User: The target is a putative ATP-dependent zinc protease domain-containing protein, possibly just one domain of it: MFAIMKKNKVIVGLTEPVIVIGKDSIGSIAKFDTGAARSSIDEGLAEKACLGPVVRWVRIRSSSLGIQYQRRPVVKAELEIKGKKIKAEVNLAKRSHSSLKVLIGRDIIHGNFIIDIDETHESHKECDLREKW

The starting binder is a nanobody: EVQLVESGGGLVQAGGSLRLSCAASGSISNVLFMGWYRQAPGKQRVVVASINTTGNVSYSNSVKGRFTISRDNAKNTVYLQMNSLKPEDTAVYYCWLFRSGSPPYWGQGTQVTVSS

Here is the predicted structure of the unmutated complex.
């Protein structure tokens, strides 16, 4: 039996600092979400990093009630998380009210990261930016 | 709101050329992307070409080297120069526009027919 040497996967918490690398490089916070098949970046953040152009459109299904689809643009992006650079295609989402502007789904987690919830920093936890009650 | 008006379609022989235009009007601030997709009868929509605000472009593999997208930022107009046309390029060509904070806008389409 031959063991295949594993590539170095980076250990991350549920959230991590991320650099979105486009024409301009913009720092933000990423949420690691094993429940999401695809990764996304906030529209405003993508604008600031000058991402694009659109390579395709995807239909994103709402799970809340029946079949309700929205079309989102997909762009190429380069992300850096804990020094690891990843080139990926990501859809653009409306995340203006979340402190976590980048969502890392299974398409990026696969082969690159191991999630250890004990590595999650308290200061990076998600909050609603509109107001605390 | 945004209105998109495509023009320049028509009938052309294989090997010929057409130039499509798409003019945007209305609330056109914060436009991030413009582009073209096409849809042949019974087929899915396919992105043909796209351009961002800094002039970066992307093409589908089927049109690379034959089609050129360009943008006049002052007029908010996007162009698609289509050279070396083939019968398989026959489709309705739609322009689209994406701005921050709004759903995408889709044009009415212009027919391109390439005869052999």
């Amino acid at each position: 039996m031959f063991a295949i040497m594993k590539k170095n996967k980076v250990i991350v918490g549920l959230t991590e600092p991320v650099i979105v690398i486009g024409k301009d490089s913009i720092g933000s916070i990423a949420k690691f979400d094993t429940g999401a098949a695809r990764s996304s970046i906030d529209e405003g953040l993508a604008e600031k990093a000058c991402l694009g152009p659109v390579v395709r459109w995807v239909r994103i299904r709402s799970s809340s009630l029946g079949i309700q689809y929205q079309r989102r643009p997909v762009v190429k992006a380069e992300l850096e998380i804990k020094g690891k650079k990843i080139k990926a295609e990501v859809n653009l989402a409306k995340r203006s009210h979340s402190s976590l502007k980048v969502l890392i789904g299974r398409d990026i987690i696969h082969g690159n990261f191991i999630i250890d919830i004990d590595e999650t920093h308290e200061s990076h936890k998600e909050c609603d930016l509109r107001e605390k009650w | 709101e945004v209105q998109l008006v495509e023009s320049g379609g028509g009938l052309v022989q294989a090997g010929g050329s057409l130039r499509l235009s798409c003019a945007a009007s209305g609330s056109i601030s914060n436009v991030l992307f413009m582009g073209w997709y096409r849809q042949a009868p019974g087929k899915q929509r396919v992105v043909v070409a796209s351009i961002n605000t800094t002039g970066n472009v992307s093409y589908s593999n089927s049109v690379k080297g034959r089609f050129t997208i360009s943008r006049d930022n002052a007029k908010n107009t996007v162009y698609l120069q289509m050279n070396s046309l083939k019968p398989e390029d026959t489709a309705v060509y739609y322009c689209w526009l994406f701005r921050s904070g709004s759903p995408p806008y889709w044009g009415q389409g212009t027919q391109v027919t390439v005869s052999s």

How does it sit?

Advisor: Numbering sequentially along each chain, the binder's F33 in CDR1 lies on a largely nonpolar target patch formed by L51 to V54, V75 and L92. Its W96, F98 and P104 in CDR3, plus framework W106, gather around target W57, while CDR2 meets target P53 and V54. These structures are computed, as is every verdict on whether a swap helps, hurts or leaves binding alone; nothing is measured.

User: Binder N56 in CDR2 only grazes target P53. Does N to D at position 56 weaken predicted binding?

Advisor: No, it strengthens it. D56 forms a salt bridge with target K23, so the gain probably comes from adding a complementary charge with little change in size. This design becomes the incumbent, the best so far and the base for the next swap.

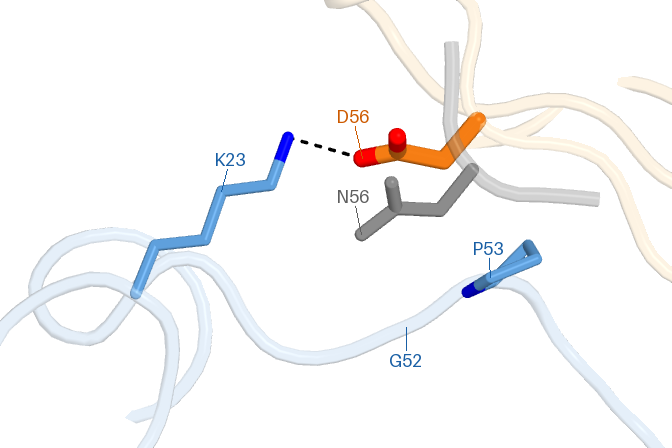
N to D at position 56 beside target K23, G52 and P53, with the old side chain gray, the new one orange and target residues blue. Only one of the repeated predictions is pictured each time, with dashes for its possible hydrogen bonds; only those that persist from model to model count as bonds in the text.

User: Binder W96 rests against target V54 and W57. Is W to A at position 96 predicted to enhance affinity, reduce it or be neutral?

Advisor: It reduces it sharply, and no reliable binding pose emerges. Alanine likely leaves a cavity where the broad ring covered nonpolar surface. W96 stays.

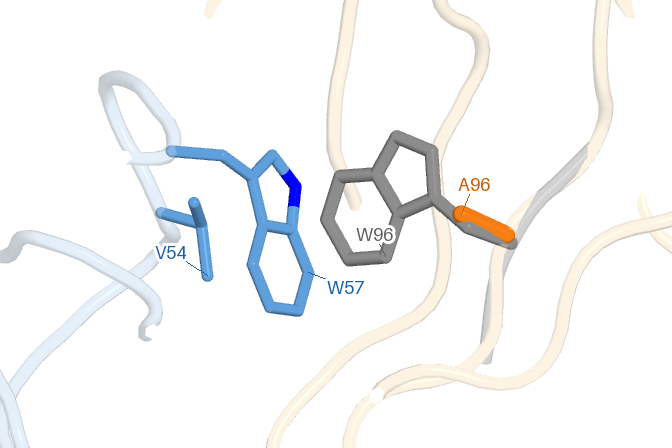
W to A at position 96, overlaid on the earlier pose, with target V54 and W57.

User: Binder F33 covers the nonpolar patch, and the backbone of G101 in CDR3 hydrogen-bonds to target E43. What would you anticipate from F to H at position 33 with G to N at position 101?

Advisor: A steep predicted decline, with no dependable pose, so neither is kept. Histidine may be too small and polar for the patch, or the loop may need glycine's flexibility. The pair cannot separate these explanations.

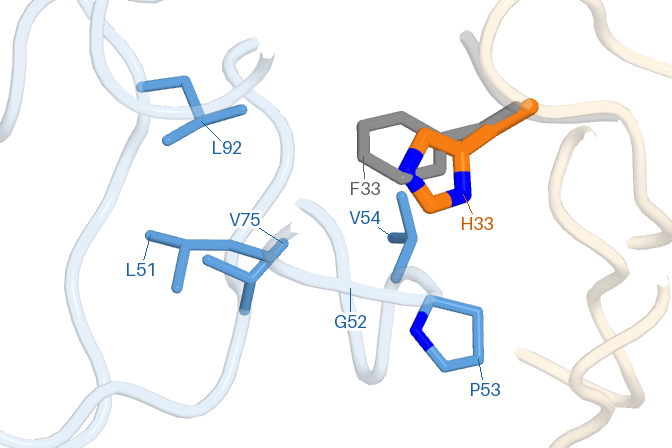
F to H at position 33, overlaid on the earlier pose, with target L51 to V54, V75 and L92.

User: Binder R99 in CDR3 just brushes target E43. Does R to D at position 99 make a weaker binder in the predictions?

Advisor: Yes, far weaker, and the complex becomes uncertain. So slight a contact does not explain that, though a new negative charge may be unwelcome near the target's acidic E43 and E47. The incumbent stands.

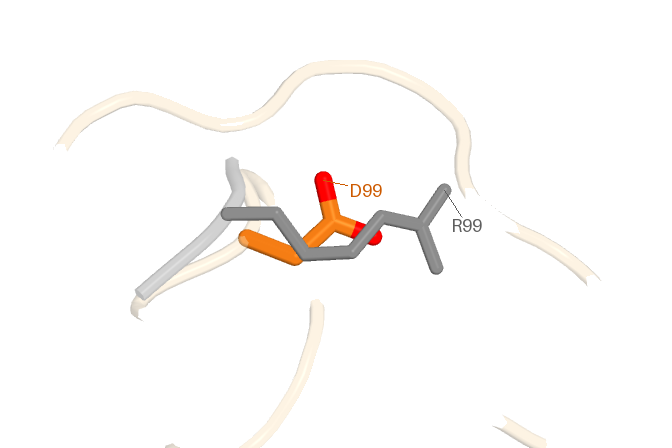
R to D at position 99, with no target residue near enough to draw.

User: Binder D56 pairs with target K23. How would you classify D to Y at position 56?

Advisor: Strongly affinity-reducing by prediction, with no convincing pose. The salt bridge cannot survive, but the original asparagine managed without one, so tyrosine's bulk probably matters too. D56 remains.

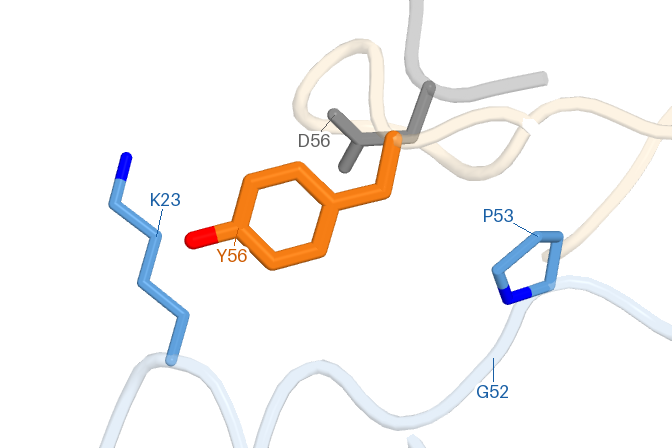
D to Y at position 56, with target K23, G52 and P53.

User: The backbone of binder S102 in CDR3 hydrogen-bonds to target K94. What do you expect from S to N at position 102?

Advisor: Essentially no change in predicted binding. N102 makes no consistent target contact, which suggests that the hydrogen bond contributes little. The incumbent keeps its serine.

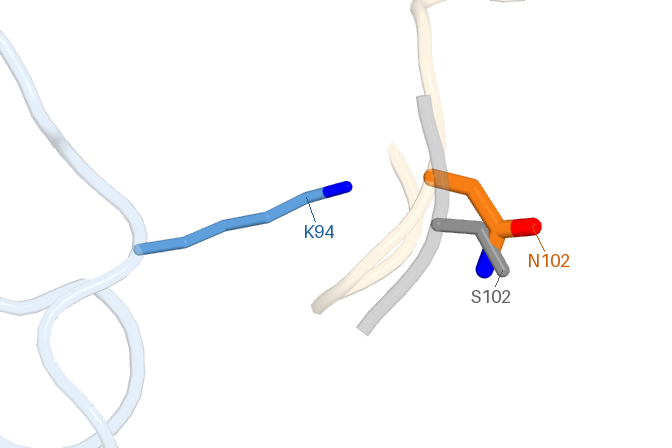
S to N at position 102, with target K94.

User: Binder L32 in CDR1 leans on target E47. Does L to I at position 32 weaken modelled binding?

Advisor: Yes, greatly, leaving no trustworthy pose. The contacts offer little explanation for such a conservative swap. Isoleucine branches closer to the backbone, which might disturb the loop beside binder F33. L32 stays.

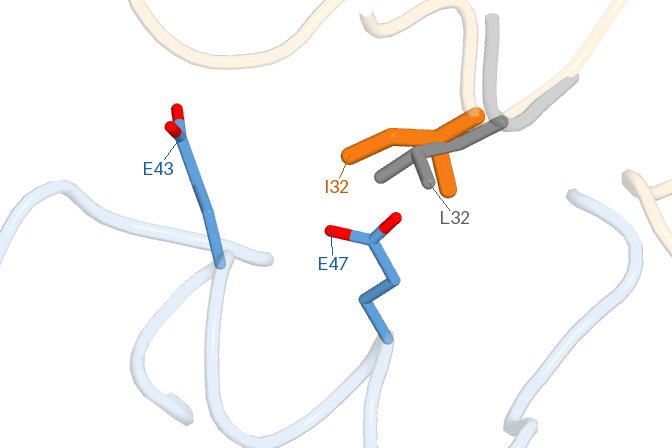
L to I at position 32, with target E43 and E47.

User: Back to binder F33, spread across target L51 to V54, V75 and L92. Is F to Q at position 33 enhancing, reducing or neutral?

Advisor: Predicted affinity falls heavily, and the binder finds no settled placement. A flexible, polar amide is presumably a poor substitute for a flat ring on this patch. The incumbent holds.

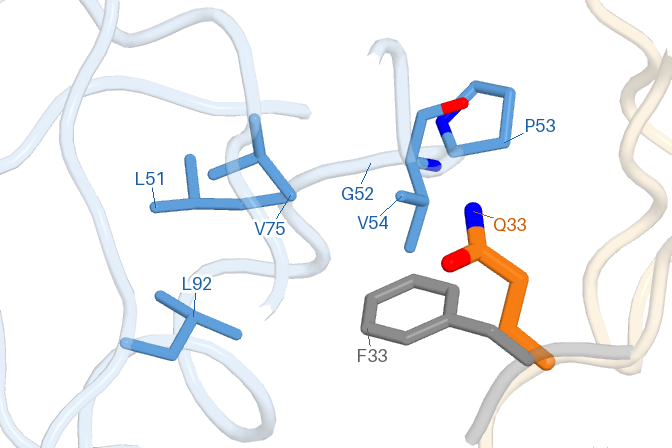
F to Q at position 33, overlaid on the earlier pose, with target L51 to V54, V75 and L92.

User: In CDR3, binder S100 skims target E43 and E47, while S102 bonds to target K94. What about S to Y at position 100 together with S to Y at position 102?

Advisor: A large predicted decline, without a credible pose. The rings may crowd the interface or reshape the loop, but neither can be blamed individually. Both are dropped.

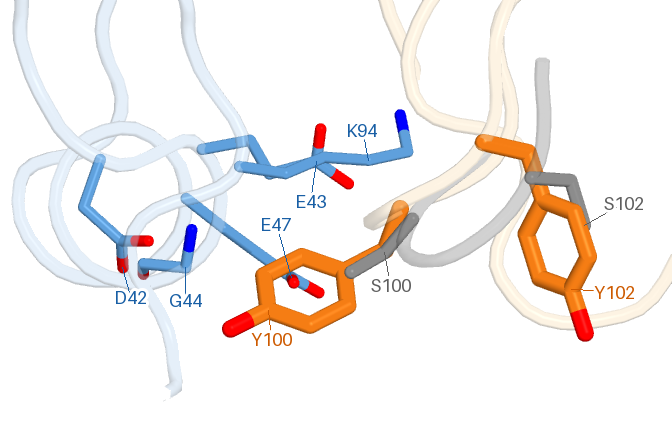
S to Y at positions 100 and 102, overlaid on the earlier pose, with target D42, E43, G44, E47 and K94.

User: Binder F33 sits on the nonpolar patch, and S58 in CDR2 touches target P53. Does F to Y at position 33 with S to H at position 58 weaken predicted binding?

Advisor: No, it strengthens it, and both enter the incumbent. Y33 lies against target P53, V54, V75 and L92, while H58 meets P53 and also reaches V55. Tyrosine preserves the six-membered ring that histidine and glutamine lack, and H58 may add useful surface, but which swap earns the gain is unresolved.

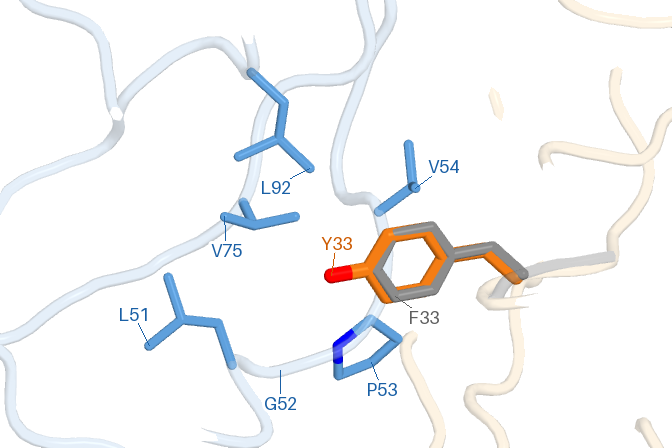
F to Y at position 33, with target L51 to V54, V75 and L92.

User: Binder D56 has its salt bridge to target K23, and W96 contacts target V54 and W57. How do you classify D to M at position 56 with W to L at position 96?

Advisor: Severely affinity-reducing in the model, which cannot place the binder reliably. One swap removes a charge and the other shrinks a nonpolar surface. Either could be responsible, and neither carries forward.

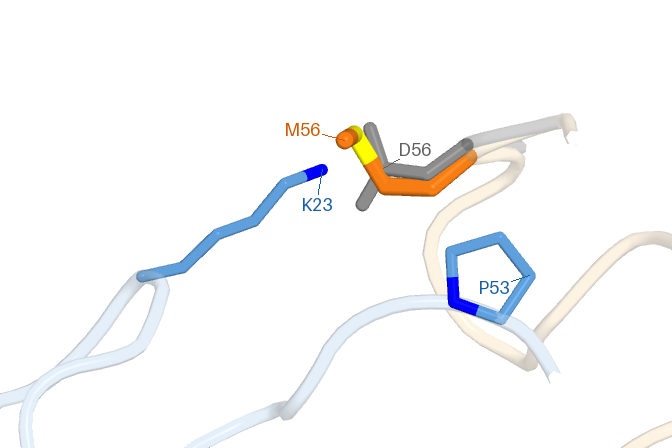
D to M at position 56, overlaid on the earlier pose, with target K23 and P53.

User: Binder T54 in CDR2 hydrogen-bonds to target K23. What would you anticipate from T to V at position 54?

Advisor: Predicted binding stays about the same. The similarly shaped valine nestles against that lysine instead, while binder N52 loses touch with target P53. The hydroxyl seems dispensable, but with no clear gain, T54 stays.

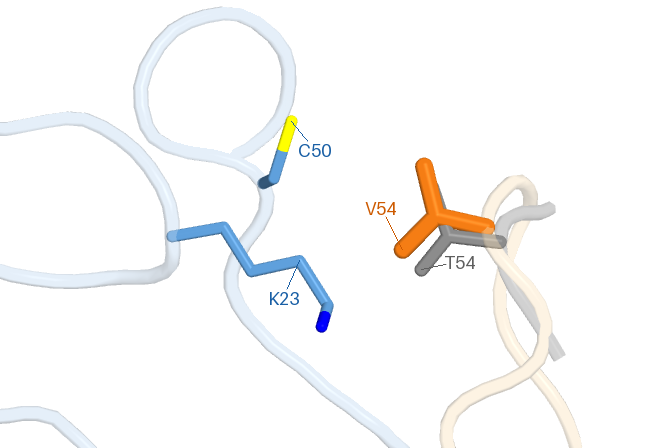
T to V at position 54, with target K23 and C50.

User: Binder S100 makes only glancing contact with target E43 and E47. Does S to L at position 100 give a weaker predicted binder?

Advisor: No, a stronger one, which becomes the incumbent. L100 settles against both glutamates, probably covering the nonpolar stems of their side chains. Elsewhere, binder Y33 gains contact with target L51, and binder H58 leaves target P53.

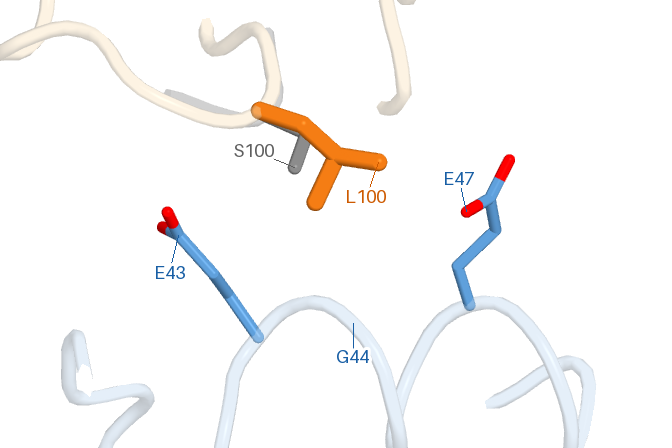
S to L at position 100, with target E43, G44 and E47.

User: Binder T54 still hydrogen-bonds to target K23. Is T to Q at position 54 enhancing, reducing or neutral?

Advisor: Neutral, by prediction. Q54 only brushes target K23 and C50, again suggesting that the hydrogen bond matters little. The incumbent is unchanged.

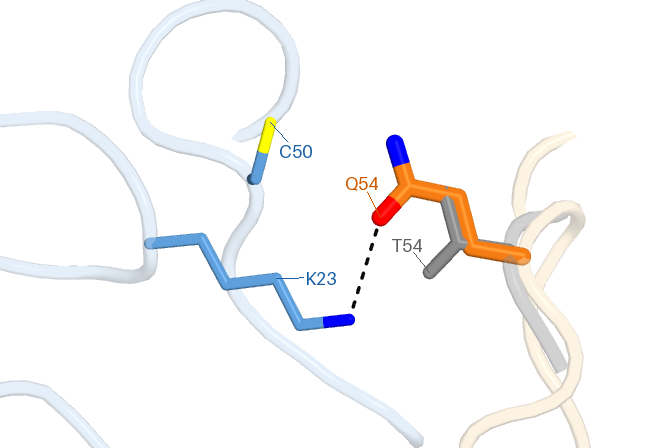
T to Q at position 54, with target K23 and C50.

User: Binder S50 in CDR2 lies against target V54 and hydrogen-bonds to its backbone. What do you expect from S to R at position 50?

Advisor: A major drop in computed binding, with no well-defined pose. A long, charged arginine probably cannot fit where serine approaches the target backbone so closely. S50 stays.

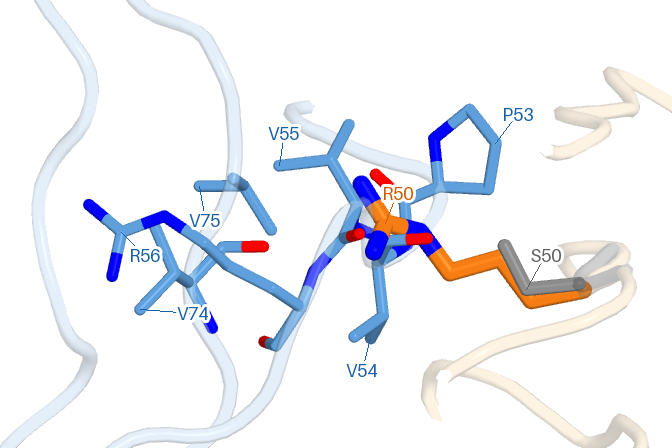
S to R at position 50, overlaid on the earlier pose, with target P53 to R56, V74 and V75.

User: Binder F98 contacts target E43, W57 and P73. Does F to S at position 98 weaken predicted binding?

Advisor: Yes, by a wide margin, and the pose becomes unreliable. Serine likely leaves a gap in the aromatic cluster around target W57. F98 stays.

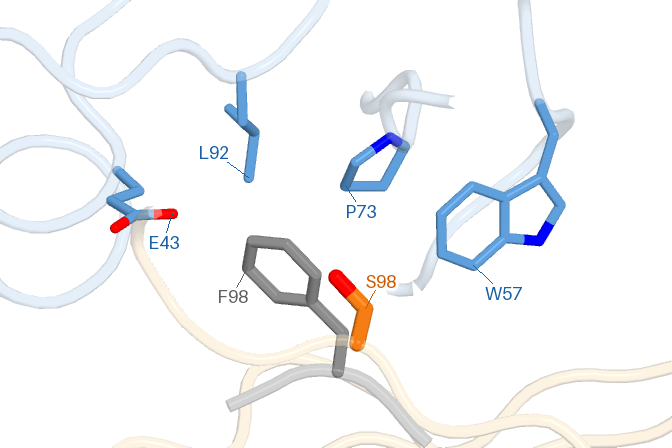
F to S at position 98, overlaid on the earlier pose, with target E43, W57, P73 and L92.

User: Which design is best overall?

Advisor: The one combining Y33, D56, H58 and L100: EVQLVESGGGLVQAGGSLRLSCAASGSISNVLYMGWYRQAPGKQRVVVASINTTGDVHYSNSVKGRFTISRDNAKNTVYLQMNSLKPEDTAVYYCWLFRLGSPPYWGQGTQVTVSS

It is predicted to bind far better than the start. In its confidently modelled interface, Y33 also hydrogen-bonds to the backbone of target L51.

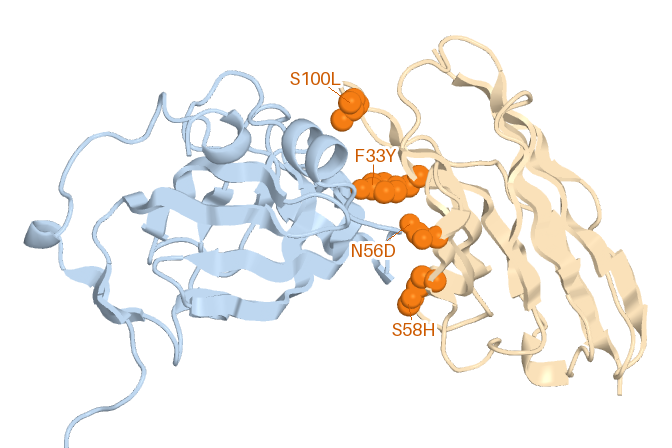
The final complex, with the target pale blue, the binder pale orange and side chains that differ from the start as orange spheres.

User: So what does this target want from a binder?

Advisor: The predictions favor an aromatic core, with tyrosine or phenylalanine at binder position 33 on the nonpolar patch, and W96 and F98 against target W57. Around it, they favor a small S50 at the target's V54 backbone, an acidic D56 facing target K23, and leucines at 32 and 100 against the target's glutamate-bearing helix. H58 is supported only alongside Y33. Binder position 54 tolerates valine or glutamine, and 102 tolerates asparagine.

They disfavor shrinking the core rings or replacing them with polar, nonaromatic side chains, as well as arginine at 50, tyrosine at 56, aspartate at 99, paired tyrosines at 100 and 102, and even isoleucine at 32.